Mutation trials on a minibinder against nitrogen regulatory protein P-II

The target was nitrogen regulatory protein P-II from Alphaproteobacteria.

Target sequence: MASSILFVVVEQLHEASVLEAMRKAEISSFTRVLGTGGGIRERLNRPVDVVKAVLFCEVPQGKMPVLLEALREVAKLDVPGRGIAFALPTRDVLHFGSDKEKVPSA

Starting binder sequence: MTEEEILKILREALREREEIRARYRKAGIKVPKKLLEESALLTVEIGFRKAGLDPNFKLEGTEVVGDNADEN

Structure prediction before any mutation:
Amino acid sequence: MASSILFVVVEQLHEASVLEAMRKAEISSFTRVLGTGGGIRERLNRPVDVVKAVLFCEVPQGKMPVLLEALREVAKLDVPGRGIAFALPTRDVLHFGSDKEKVPSA
Amino acid sequence: MTEEEILKILREALREREEIRARYRKAGIKVPKKLLEESALLTVEIGFRKAGLDPNFKLEGTEVVGDNADEN
Repeated sequence: MASSILFVVVEQLHEASVLEAMRKAEISSFTRVLGTGGGIRERLNRPVDVVKAVLFCEVPQGKMPVLLEALREVAKLDVPGRGIAFALPTRDVLHFGSDKEKVPSA
Repeated sequence: MTEEEILKILREALREREEIRARYRKAGIKVPKKLLEESALLTVEIGFRKAGLDPNFKLEGTEVVGDNADEN
């Protein structure tokens, strides 16, 4: 079953609602990076120096719809300026055979 | 250097770090914080580049939750 790595970028004050959404989707393992800069200021409004949280986690295909719905409902990520979320196939980030064959893809 | 070449370098660097992290875990030794931070930054840069976002990101802190679920 294919998996993806989901990235969520929000101002730090909105991080709690993202964590709640992740809990509802039963995602308990993630990495959190705090920082400033990057292109995300254009997506999160003008405060350039505001600390942002980038959370990422590997999400099994079956959990992704529930997680995205929770992010829209609980974290309000569909509201302009609240944040962004995007997913990449795990193979686009971690390119190694974790023992055996990778799923063939273009 | 093309974007594809940059991404290949970043993914290789991340792969190397994940392999080293796996060795620490197998040995029962706590993964050094610097290694966790480097892995996280590489992952973010790869993700931002793939999403078309500016990868210039100044780190303020890093935390990994549940990734080493082999606690006793």

All structures and binding outcomes here were computed predictions, and none was measured experimentally.

Trial 1. Mutating binder phenylalanine 57 to glutamate gave a large loss in predicted affinity relative to the starting design, which remained the template. From its loop, Phe57 had rested against target Val33, Leu34, Gly35, Thr36 and Val54. The variant could not be placed reliably on the target, probably because a charged carboxylate was a poor substitute for a ring covering this mostly nonpolar patch.

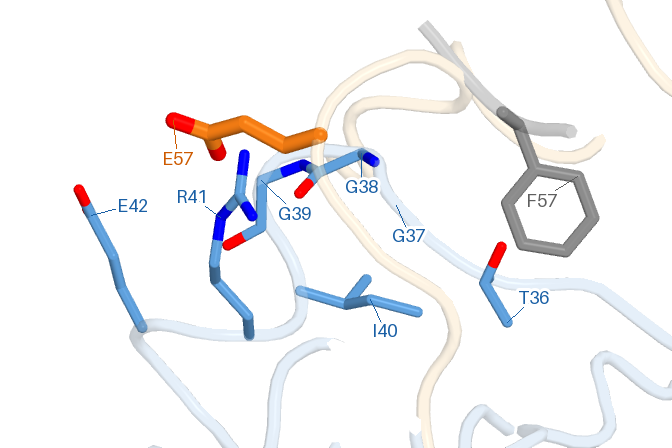
Phenylalanine 57 to glutamate, overlaid on the template's pose near target Thr36 to Glu42, with the old side chain gray, the new one orange and target residues blue. Dashes in these pictures mark polar contacts in a single prediction; only those that persist from model to model count as bonds in the text.

Trial 2. With arginine 11 changed to valine and phenylalanine 57 to tyrosine, predicted affinity declined steeply, and the template was kept. Arg11, in the binder's first helix, had lain against target Val93. No dependable pose emerged. Valine may have been too short to reach that partner, or the tyrosine hydroxyl may have fitted badly where the plain ring had sat.

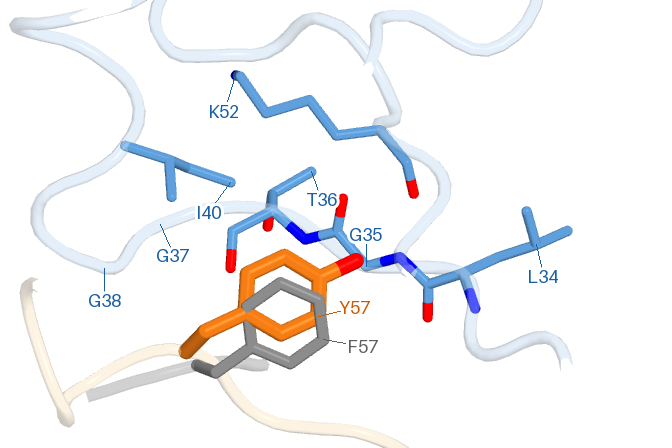
Phenylalanine 57 to tyrosine, overlaid on the template's pose near target Leu34, Gly35, Thr36 and Lys52.

Trial 3. With threonine 43 to phenylalanine and glycine 61 to isoleucine installed, the design was modelled as a far inferior binder and was dropped. Thr43, in the second helix, had fitted against target Phe7 and Phe56, while Gly61, in the binder's strand, had made a backbone hydrogen bond with target Leu34. The variant had no trustworthy pose. Both mutations added bulk, so crowding at either site was plausible.

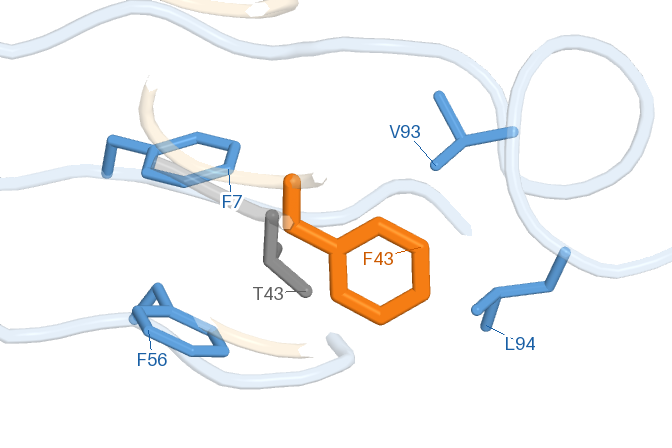
Threonine 43 to phenylalanine, with target Phe7, Phe56, Val93 and Leu94.

Trial 4. The variant carrying threonine 62 to serine and valine 65 to arginine was predicted to bind much worse and was set aside. In the binder's strand, Thr62 had only grazed target Thr31, Arg32 and Val33, whereas Val65 had both leaned on target Phe30 and hydrogen-bonded to its backbone. The new complex was too uncertain to interpret. A long, charged arginine may have suited that aromatic neighbor poorly, although serine also weakens strand preference.

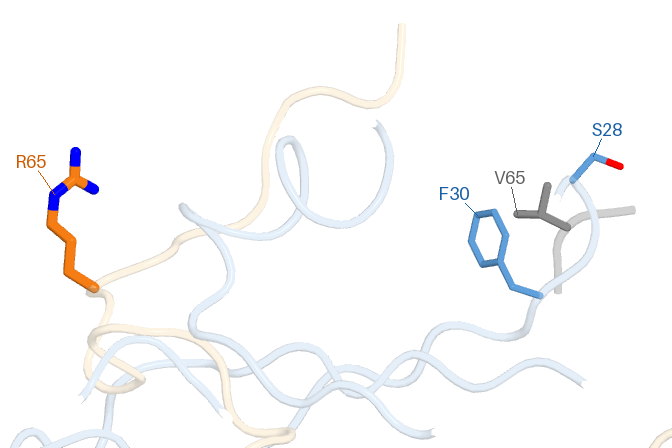
Valine 65 to arginine, overlaid on the template's pose beside target Ser28 and Phe30.

Trial 5. Changing valine 64 to tyrosine caused a large loss in computed affinity, leaving the template unchanged. Val64 had sat in the binder's strand against target Thr31, and with tyrosine there, no convincing pose was found. This single mutation suggested that the site favored a compact side chain over a large ring.

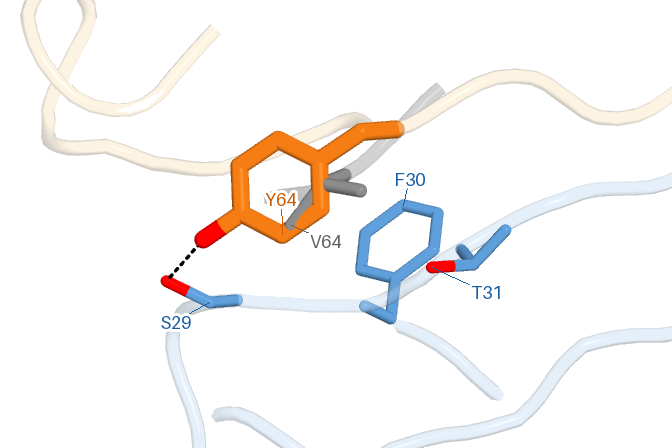
Valine 64 to tyrosine, with target Ser29, Phe30 and Thr31.

Trial 6. For aspartate 54 to glutamate combined with valine 65 to leucine, predicted affinity fell sharply, and neither was retained. Binder Asp54 had lain along the target's Gly38 and Gly39 loop, sharing a backbone hydrogen bond with Gly39. Although both mutations were conservative, the variant lacked a reliable pose. The longer glutamate may have disturbed the binder's loop, or leucine, which lacks valine's branch at the beta carbon, may have supported the strand less well beside target Phe30.

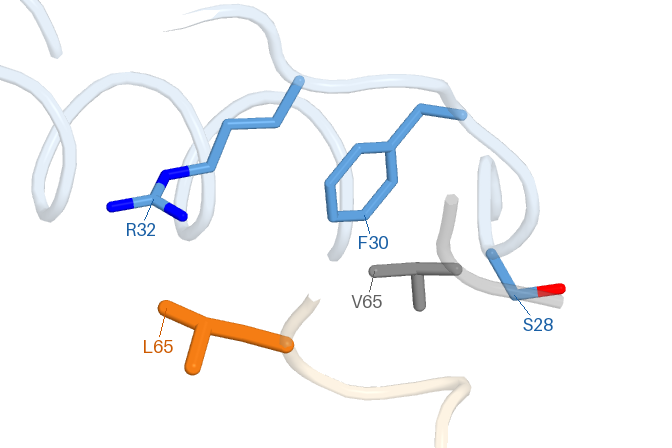
Valine 65 to leucine, overlaid on the template's pose near target Ser28, Phe30 and Arg32.

Trial 7. Mutating isoleucine 46 to valine and valine 64 to leucine produced a far weaker binder in the prediction, so the template stood. In the second helix, Val46 lost the steady contact that isoleucine had made with target Val93, and Leu64 only brushed target Phe30 and Thr31. The binder also shifted: its Leu14 left target Leu94 for Ile5, its Lys50 left target Asp92, and its Arg17 reached target Thr31 and Phe56. The new contacts apparently did not compensate for those lost.

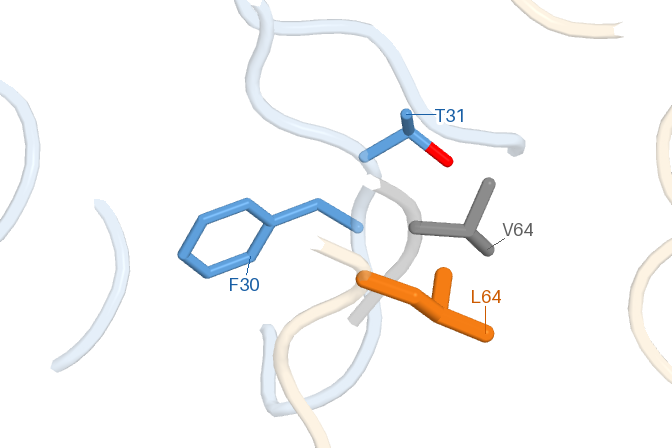
Valine 64 to leucine, with target Phe30 and Thr31.

Trial 8. The variant with valine 65 to serine and glycine 66 to tyrosine was expected to bind much worse and was discarded. Gly66, in the loop after the binder's strand, had been in only marginal contact with target Ser28 and Ser29. The variant's placement was unresolved. Serine offered target Phe30 little nonpolar surface, and tyrosine may have restricted a loop that relied on glycine's flexibility.

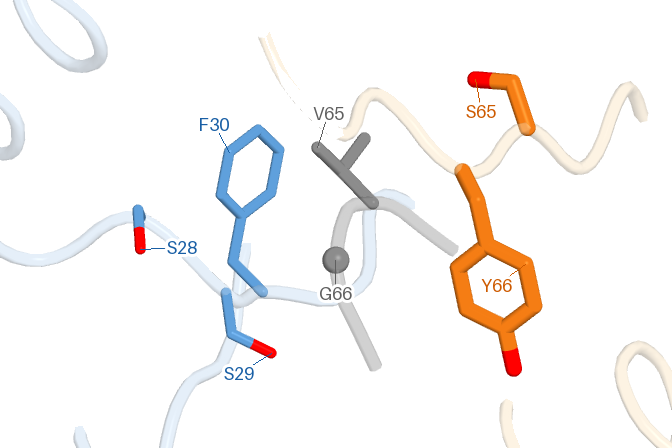
Valine 65 to serine and glycine 66 to tyrosine, overlaid on the template's pose near target Ser28, Ser29 and Phe30.

Trial 9. Alanine 51 to threonine, together with glycine 61 to arginine, brought a large loss in predicted affinity and was not adopted. Ala51, in the second helix, had nestled against target Phe86. No credible pose remained. As in trial 3, a large side chain at binder position 61 may have obstructed backbone pairing with target Leu34, but the bulkier, more polar threonine could also have been responsible.

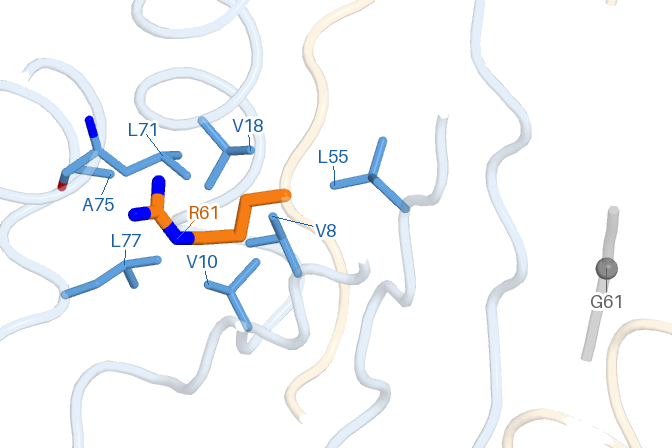
Glycine 61 to arginine, overlaid on the template's pose, with target Val8, Val10, Val18, Leu55 and Leu71 among the residues drawn.

Trial 10. With glutamate 16 changed to isoleucine and glutamate 37 to aspartate, predicted affinity improved, and this variant became the template. The positions lay in the first and second helices, and neither touched the target consistently before or after. Elsewhere, binder Leu53 lost contact with target Ile84, and binder Phe57 with target Val33 and Leu34. The contacts therefore did not explain the gain.

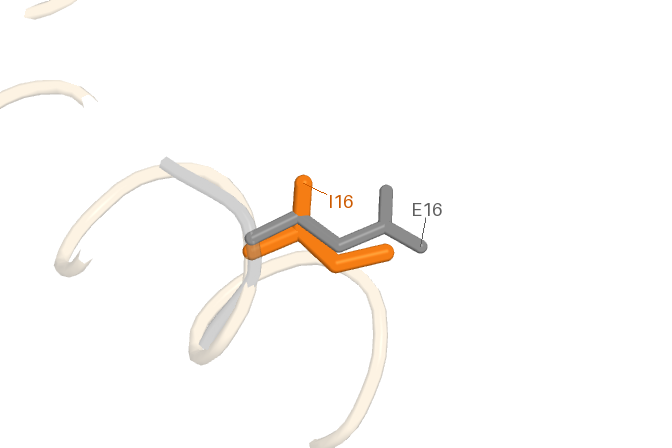
Glutamate 16 to isoleucine, with no target residue close enough to draw.

Trial 11. With glutamate 18 to proline and asparagine 56 to tyrosine installed, the binder was predicted to be far inferior, and the template was retained. Tyr56 preserved the binder loop's backbone hydrogen bond to target Gly38, but Pro18 lost the contact glutamate had made with target Leu94. The binder moved, its Leu14 exchanging target Val93 and Leu94 for Ile5 and Phe56, its Leu7 reaching Val93 and its Lys50 leaving Asp92. Proline may have distorted the first helix, though it was not tested alone.

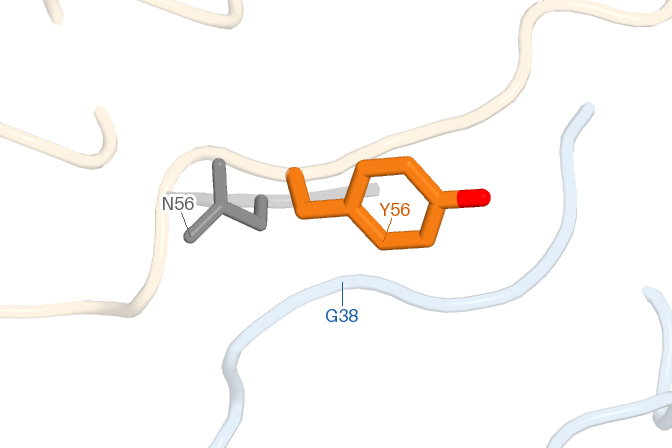
Asparagine 56 to tyrosine, with target Gly38.

Trial 12. The variant carrying lysine 58 to tyrosine and glycine 61 to phenylalanine bound much worse in the model and was dropped. These binder strand positions had made backbone hydrogen bonds with target Thr36 and Leu34, respectively, and the variant gave no dependable pose. Every replacement of Gly61 had now accompanied a large predicted loss, which suggested little room there, although each had come with a second mutation.

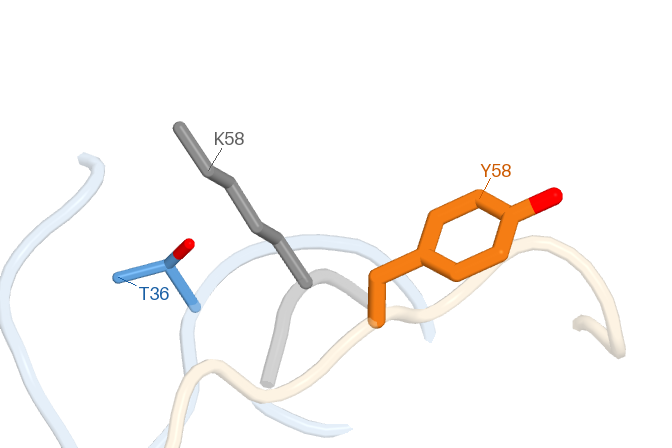
Lysine 58 to tyrosine, overlaid on the template's pose beside target Thr36.

Trial 13. Glutamate 60 to histidine with threonine 62 to valine gave a gain in predicted affinity, and both entered the template. In the binder's strand, His60 kept the backbone hydrogen bond to target Leu34 and the contacts with Leu34 and Gly35, while adding packing and a hydrogen bond with Thr36. Val62 settled against target Val33, which threonine had only skimmed. Binder Phe57 gained contacts with target Leu34, Gly35 and Thr36, although binder Leu53 lost one with target Arg43. Both a hydrogen-bonding ring and a methyl replacing a hydroxyl plausibly improved the fit.

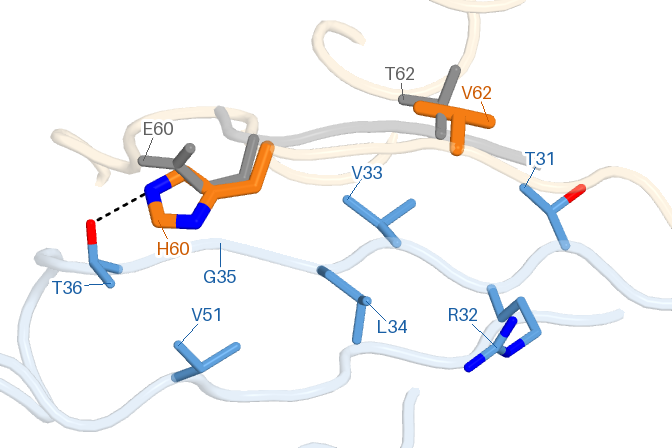
Glutamate 60 to histidine and threonine 62 to valine, with target Thr31 to Thr36 and Val51.

Trial 14. For valine 65 to isoleucine, predicted affinity held roughly steady, and the template kept valine. Ile65 preserved both the packing and the backbone hydrogen bond with target Phe30. Binder Phe57 regained target Val33, while binder Glu63 lost packing against target Arg32. Unlike the arginine, leucine and serine tried in earlier pairs, isoleucine was both nonpolar and beta-branched, which may explain why it was tolerated.

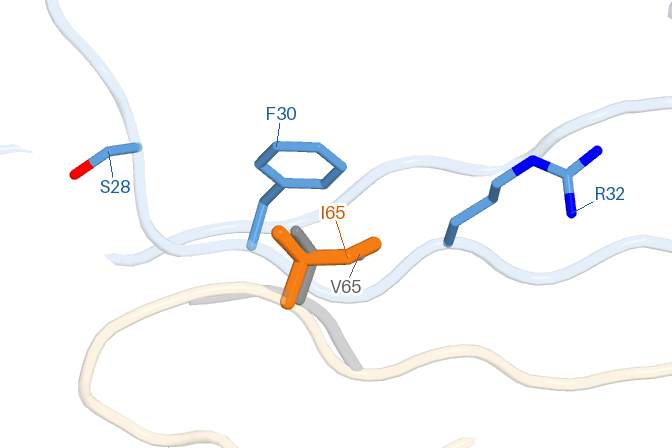
Valine 65 to isoleucine, with target Ser28, Phe30 and Arg32.

Trial 15. Changing glutamate 18 to alanine and histidine 60 back to glutamate yielded an inferior binder in the prediction, so the template stayed. Ala18 made only glancing contact with target Leu94 and Glu101. Glu60 kept the backbone bond to target Leu34 and packing on Gly35, but lost packing on Leu34 and both interactions with Thr36. Binder Arg11 also left target Val93, while binder Phe57 gained target Val33. The result was consistent with a benefit from His60, but shortening residue 18 could also have mattered.

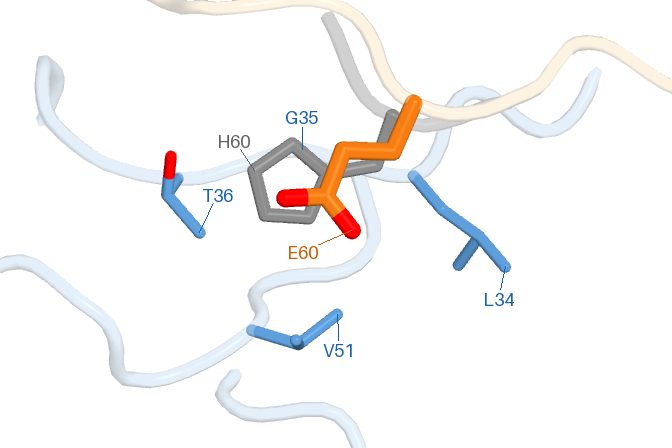
Histidine 60 to glutamate, with target Leu34, Gly35, Thr36 and Val51.

Trial 16. The glutamate 71 to aspartate variant was predicted to bind better and became the template. Neither side chain, in the binder's tail, held a steady target contact. Binder Leu53 gained target Ile40, binder Phe57 gained target Val33, and binder Asp67 hydrogen-bonded to target Ser29, while binder Ala40 and Val62 lost target Phe56 and Val33, respectively. Any effect was presumably indirect, and these exchanges did not clearly account for it.

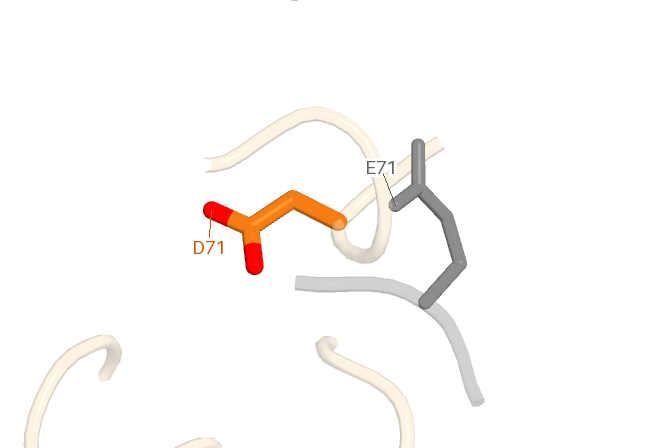
Glutamate 71 to aspartate, with the old binder overlaid on the new pose and no target residue close enough to draw.

This last template was the best design, with a confidently modelled interface and far better predicted binding than the start. It carried Ile16, Asp37, His60, Val62 and Asp71.

Final binder sequence: MTEEEILKILREALRIREEIRARYRKAGIKVPKKLLDESALLTVEIGFRKAGLDPNFKLHGVEVVGDNADDN

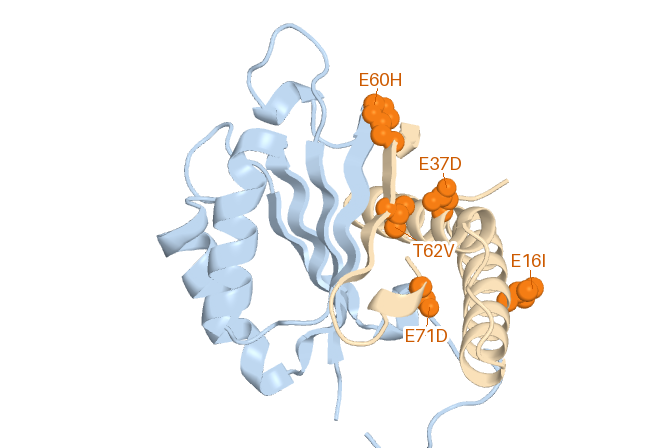
The final complex, with the target pale blue, the binder pale orange and side chains that differ from the start as orange spheres.

The predictions favored a binder that paired its backbone with the target from Phe30 to Gly39, through binder positions 54, 56, 58, 60, 61, 63 and 65. Along this stretch they favored phenylalanine at 57, a hydrogen-bonding histidine at 60, glycine at 61, valine at 64, and valine or isoleucine at 65. Binder Glu63 and Lys50 supplied salt bridges to target Arg32 and Asp92.

The helices supplied most of the remaining packing. Binder Thr43, Val44, Phe48 and Ala51 covered target Phe7, Val9, Val54, Phe56 and Phe86, where the predictions favored keeping the existing sizes. Binder Arg11, Leu14, Glu18 and Ile46 met target Val93 and Leu94, apparently needing side chains long enough to reach them. The clearest changes to avoid were a negative charge at 57 and a large ring at 64. Bulk at 43 or 61, proline at 18 and other residue types at 65 were also disfavored, though only in paired mutations.